The binder, a nanobody, covers a mostly β-strand surface, with adjoining loops and part of a helix, on a heavy-metal-associated domain-containing protein from Roseovarius sp. A-2. All structures and binding effects here are predicted, not measured.

Target: MGTTHLKIAIEGMTCASCVGRVESTLADVDGVRDVSVNLASESAQMDVAEGTDFTQIATALESIGYPLRSRTVKLTLTSMSCASCVSRVDRALGALPGVLDVNVNLASESATVTIADGVVTPQELLTAT

Starting binder and first lead: QVQLVESGGGLVRTGGSLRLSCAASGSILYESPVKWYRQAPGLQREWIATIYRRRPAVYASSVEGRFTGSRENEETVYLYLNNLEPEDTAVYYCEVWDVDTNTYYWGQGTQVTVSS

Modelled complex:
Amino acid sequence: MGTTHLKIAIEGMTCASCVGRVESTLADVDGVRDVSVNLASESAQMDVAEGTDFTQIATALESIGYPLRSRTVKLTLTSMSCASCVSRVDRALGALPGVLDVNVNLASESATVTIADGVVTPQELLTAT
Amino acid sequence: QVQLVESGGGLVRTGGSLRLSCAASGSILYESPVKWYRQAPGLQREWIATIYRRRPAVYASSVEGRFTGSRENEETVYLYLNNLEPEDTAVYYCEVWDVDTNTYYWGQGTQVTVSS
Repeated sequence: MGTTHLKIAIEGMTCASCVGRVESTLADVDGVRDVSVNLASESAQMDVAEGTDFTQIATALESIGYPLRSRTVKLTLTSMSCASCVSRVDRALGALPGVLDVNVNLASESATVTIADGVVTPQELLTAT
Repeated sequence: QVQLVESGGGLVRTGGSLRLSCAASGSILYESPVKWYRQAPGLQREWIATIYRRRPAVYASSVEGRFTGSRENEETVYLYLNNLEPEDTAVYYCEVWDVDTNTYYWGQGTQVTVSS
């Protein structure tokens, strides 16, 4: 039941008409409210309802040509010994706001997690596992 | 040093097809999404596709339905270019984030030229 305030970085937003399209697109995503886009910083802020799938935000922006600025973090996961652990870690990481993609590797006991810049930290990823 | 190599470009007629590849040694393409960009002369670089590890690939509207990305293996990603138009003429680049150096890497690009 809560909301989370997010600030995300958007690649390629270079003009005033871009701002309007980005605002409209984000406002149409279920669970997103109070969208504010800043052209100078190439970023958007919004409130996101609990349970909102963050990848829907990313997909919406990509569909109009504005991929999120992102990076990938590699986590070392201890005590992983079975396939059901992989699924549980995958689900836990994927549920965090700011996570765009997850790949858990049982053999190397690690996960690579693609995240939107400034939304989620490596420590938050580790805590979720 | 990480080296990304794009290849598969060339000269084709309108309506033709090409397969571009993005290759790198090691695990860099395995660990991160691969983004494709293109740059035509005198224009800014344009994002055209992101090929994720698990999540479905996403395409810019200018190429959706015509371009398809896929992962061949841990060291190679393809971008299939179909129904090419002269406006698709550009140098095509792949970009990847390297988890070990915490930096982006770009290849040198591969030229695609579509003649009418």

Numbering is sequential along each chain, with no antibody scheme.

## Design 1: S32R

Ser32, in CDR1, hydrogen-bonds to target Thr72. Where S32R is made, predicted affinity falls steeply. No reliable complex emerges, perhaps because arginine's length and charge fit poorly here.

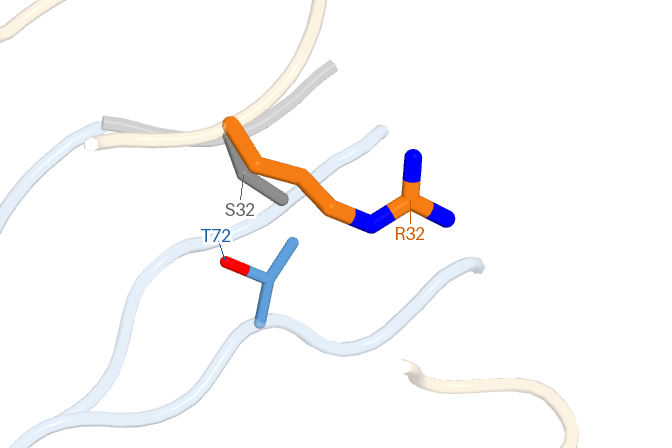
S32R beside target Thr72, with the old side chain gray, the new one orange and the target blue. The close-ups each come from a single predicted structure, whose polar contacts are dashed; the text counts only contacts that most of the models share.

## Design 2: S32Y+R54K+R55N

Besides Ser32, this replaces CDR2's Arg54 and Arg55, which form salt bridges with target Asp90 and Glu62, respectively. Computed affinity decreases sharply against the start. The binder's placement is too uncertain to show why.

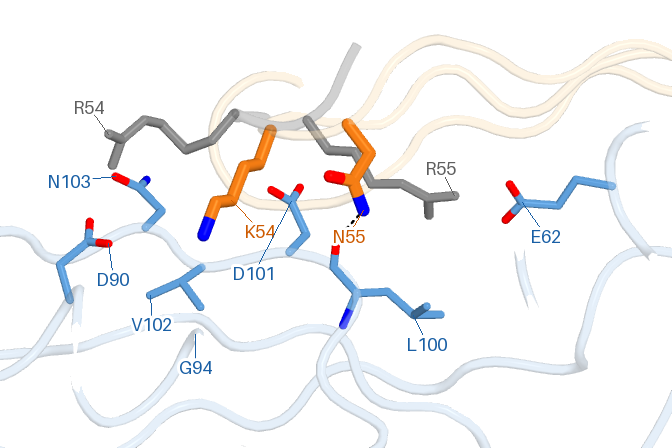
R54K+R55N near target Glu62, Asp90, Asp101 and Asn103.

## Design 3: R54K+R55N+V58K+D100N

The same arginines change, along with Val58, which rests against target Glu62, and CDR3's Asp100, which has no steady partner. According to the model, binding increases, making this the current lead.

Lys54 and Asn55 keep the backbone bonds to target Asp101, Asn55 adds a bond to target Leu100's backbone, and Lys58 lies against target Glu62. Its positive charge may offset the loss of Arg55, though no mutation is isolated.

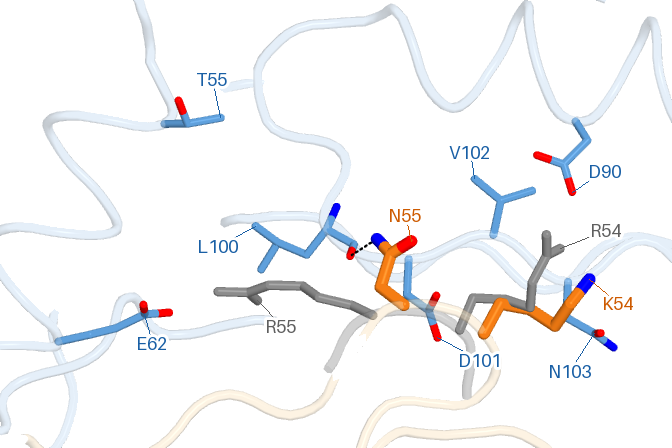
R54K+R55N among target Glu62, Asp90, Leu100 and Asp101.

## Design 4: Y52L+R53E+K54R+N55L

Tyr52 leans on target Leu100 and Asp101, while binder residues 53–55 make backbone bonds to that aspartate. I read the prediction as a large loss for binding. There is no trustworthy pose, but Glu53 might be repelled by target Asp101.

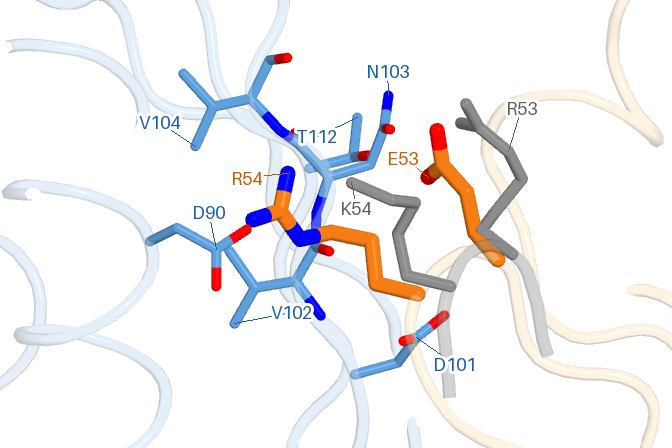
R53E+K54R laid onto the earlier design's pose, near target Asp90, Asp101 and Asn103.

## Design 5: S32Y+W97S+V99A

Ser32 and CDR3's Trp97 and Val99 all touch target Thr72, and the tryptophan also covers target Arg71. This binder is predicted to stick worse than the current lead.

Tyr32 meets target Thr72, Ala99 pairs with that residue's backbone, and Ser97 bonds to target Ser70's backbone, which binder Tyr104 releases. Shrinking two hydrophobic side chains together may sacrifice too much packing.

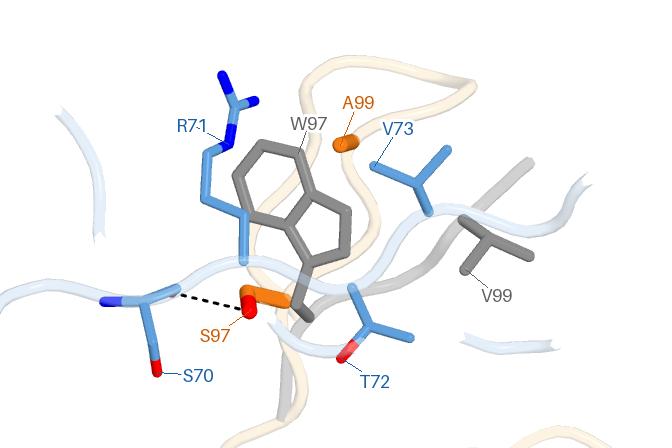
W97S+V99A along target Ser70 to Val73.

## Design 6: E31D+Y52M+R53F+K54R

CDR1's Glu31 forms a salt bridge with target Lys74, and binder residues 52–54 line target Leu100 to Asn103. With these mutations, predicted affinity plunges. No dependable structure results, so I cannot separate the shortened acid from the remodelled CDR2.

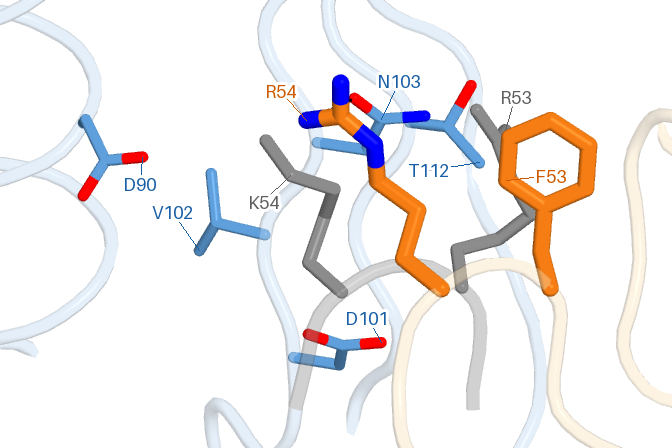
R53F+K54R near target Asp90, Asp101 and Asn103.

## Design 7: S32Y+P33A+W97S

Ser32 and Trp97 contact target Thr72, while CDR1's Pro33 sits against target Thr114. Modelled affinity increases over the current lead, which this design replaces.

Tyr32 rests on target Thr72, and Ala33 and Ser97 both make backbone bonds to it. Removing proline frees a backbone NH, which plausibly helps. Design 5 shares S32Y+W97S, so the difference lies in gaining Ala33, keeping Val99, or both. All of Design 2's mutations are now present, suggesting that context matters greatly.

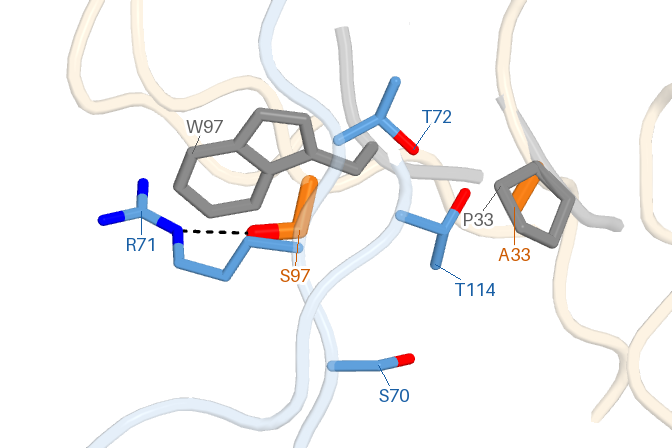
P33A+W97S with target Ser70, Arg71, Thr72 and Thr114.

## Design 8: Y32R+Y52L+S97L+Y104Q

The binder's three tyrosines contact target Thr72, Leu100 and Arg71, respectively, and Ser97 pairs with target Thr72's backbone. The model has binding decreasing greatly, with no convincing arrangement of the partners. Stripping three aromatic rings probably costs considerable packing.

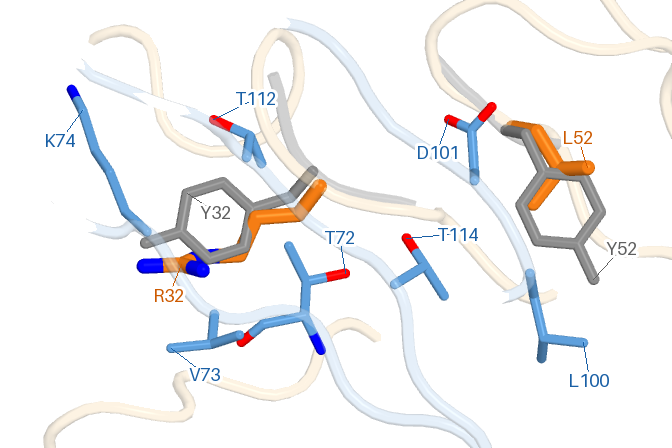
Y32R+Y52L laid onto the earlier design's pose, near target Thr72, Lys74, Leu100 and Asp101.

## Design 9: K35Y+S97Y+D98W

CDR1's Lys35 forms a salt bridge with target Glu11, while Ser97 and Asp98 engage target Arg71. The predicted change in binding is a large decrease. Without a credible complex, I can only suspect the missing charge pair and crowding by three rings.

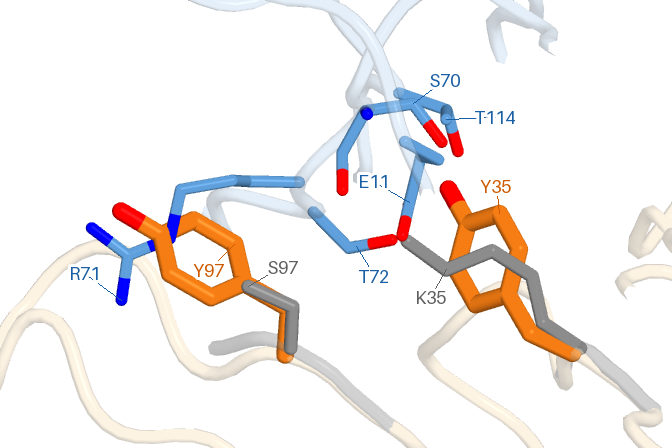
K35Y+S97Y laid onto the earlier design's pose, near target Glu11, Ser70 and Arg71.

## Design 10: R53S

Arg53, in CDR2, makes a backbone bond to target Asp101 and lies against target Asn103. As I see the prediction, R53S is a gain for binding, and it becomes the current lead.

Ser53 keeps both contacts and adds a hydrogen bond to target Asn103, while binder Glu31 gains bonds to target Asn105 and Thr112. A short hydroxyl seems to suit this polar strand, despite the loss of a salt bridge between binder Lys54 and target Asp90.

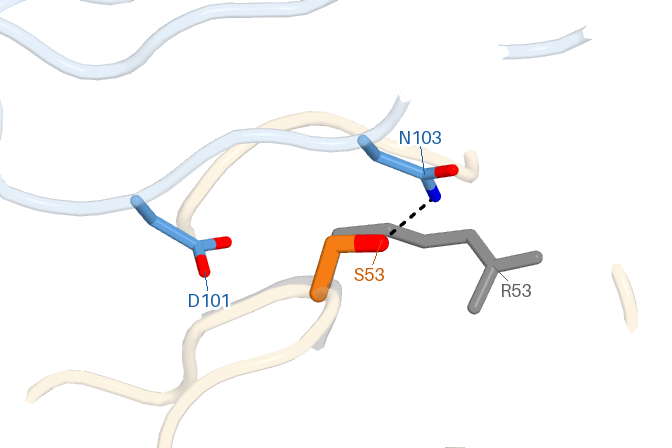
R53S beside target Asp101 and Asn103.

## Design 11: S53T+N55K+K58Y+V99W

Ser53 and Asn55 hold target Asp101, Lys58 meets target Glu62, and Val99 spans target Arg71 to Val73. This binder is expected to stick far worse than the current lead.

Trp99 reaches target Ile115 and Pro122, but CDR2 loses its hydrogen bonds to target Asn103 and Leu100. The extra hydrophobic contact apparently cannot compensate.

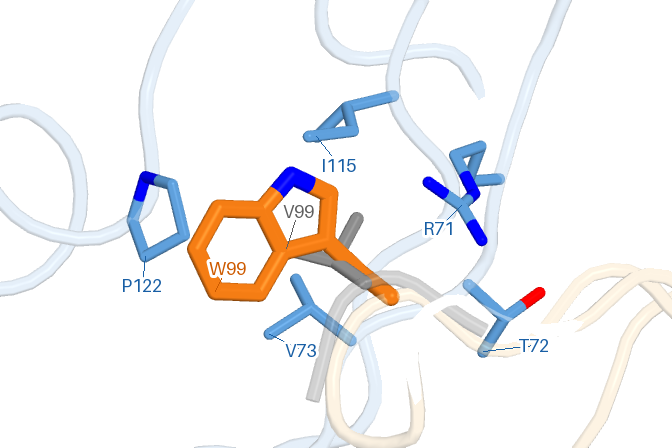
V99W among target Arg71, Val73, Ile115 and Pro122.

## Design 12: N100K

In the current lead, CDR3's Asn100 hydrogen-bonds to the backbone of target Lys74. Where N100K is made, computed affinity drops heavily. The pose is uncertain, but lysine would plausibly forfeit that bond and bring like charges together.

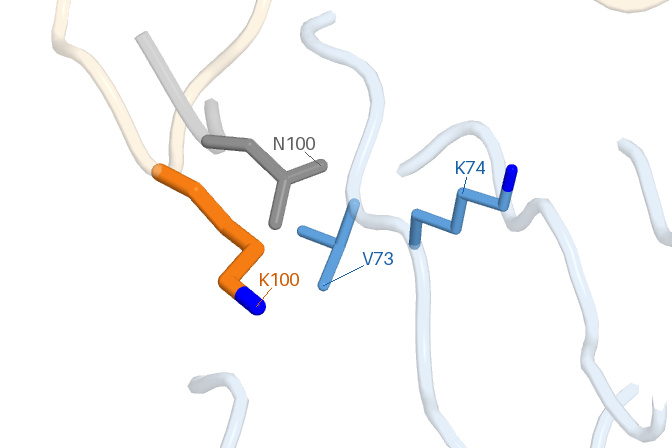
N100K beside target Val73 and Lys74.

## Design 13: E31Y+K54Q+S97H+N100D

Glu31 bonds to target Asn105 and Thr112, and the other three residues bond to target Asp101, Thr72 and Lys74, respectively. Predicted affinity decreases steeply relative to the current lead. No reliable complex remains to apportion blame among these polar sites.

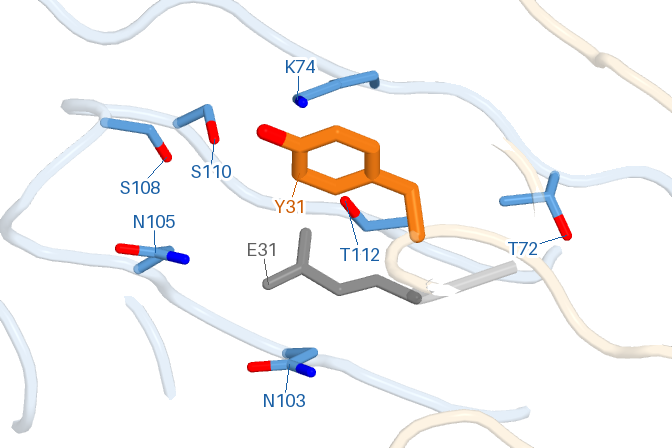
E31Y laid onto the earlier design's pose, near target Lys74, Asn103, Asn105 and Thr112.

## Design 14: N102Y

CDR3's Asn102 hydrogen-bonds to target Arg71. According to the model, N102Y greatly decreases binding.

Tyr102 finds no steady partner, and binder Ala33, Lys35 and Tyr52 each lose a contact. Exchanging the small amide for a ring may shift how the whole binder sits.

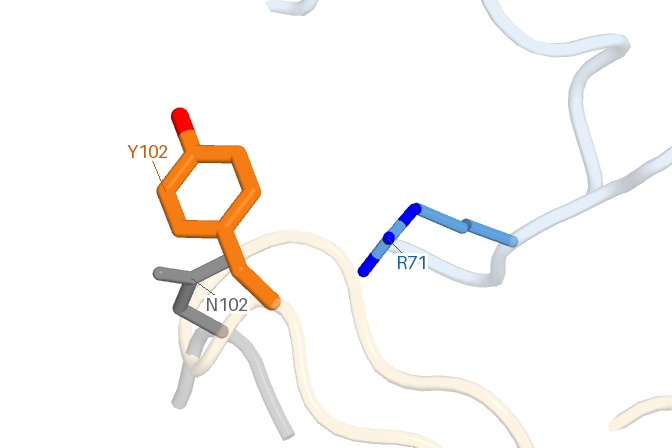
N102Y beside target Arg71.

## Design 15: Y32D+K54I+Y104W

Tyr32 covers target Thr72, Lys74 and Thr112, Lys54 contacts target Asp101 and Asn103, and Tyr104 rests on target Arg71. The computed change in binding is a large decrease. Losing the ring at position 32 may contribute, but the placement is too doubtful to say.

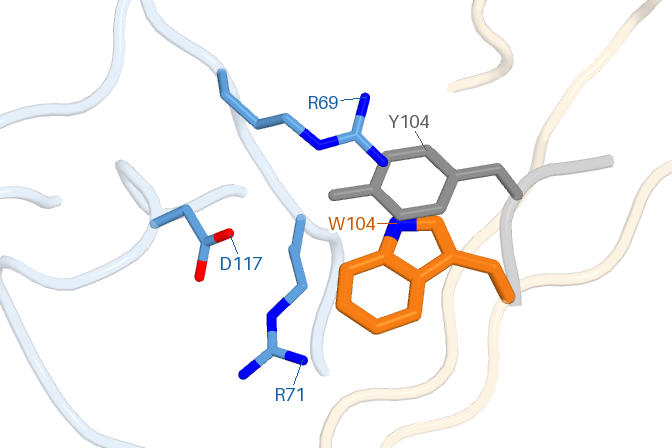
Y104W near target Arg69, Arg71 and Asp117.

## What this target wants

Design 10 is the best overall, predicted to bind far better than the start through a confidently modelled interface. It carries S32Y+P33A+R53S+R54K+R55N+V58K+W97S+D100N.

Final binder: QVQLVESGGGLVRTGGSLRLSCAASGSILYEYAVKWYRQAPGLQREWIATIYSKNPAKYASSVEGRFTGSRENEETVYLYLNNLEPEDTAVYYCEVSDVNTNTYYWGQGTQVTVSS

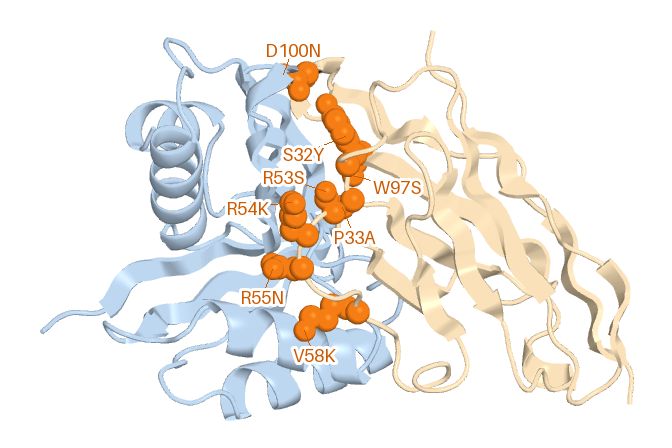
The final complex, with the target pale blue, the binder pale orange and side chains that differ from the start as orange spheres.

The predictions favor backbone hydrogen bonding to two target strands. Around target Thr72, they prefer a binder combining small Ala33 and Ser97 with Tyr32 and Val99 for packing, supported by the amides of Asn100 and Asn102. Around target Asp101, they favor aromatic Tyr52 followed by polar Ser53, Lys54 and Asn55. The best design also keeps Glu31's hydrogen bonds, Lys35 and Tyr37 on target Glu11, and framework Trp47 against target Glu62, Gly65 and Pro67.

Single mutations give the clearest advice: prefer serine to arginine at binder position 53, and avoid arginine at 32, lysine at 100 and tyrosine at 102. More tentatively, the combined mutations argue against removing the interface tyrosines or loading the strand contacts with bulky side chains.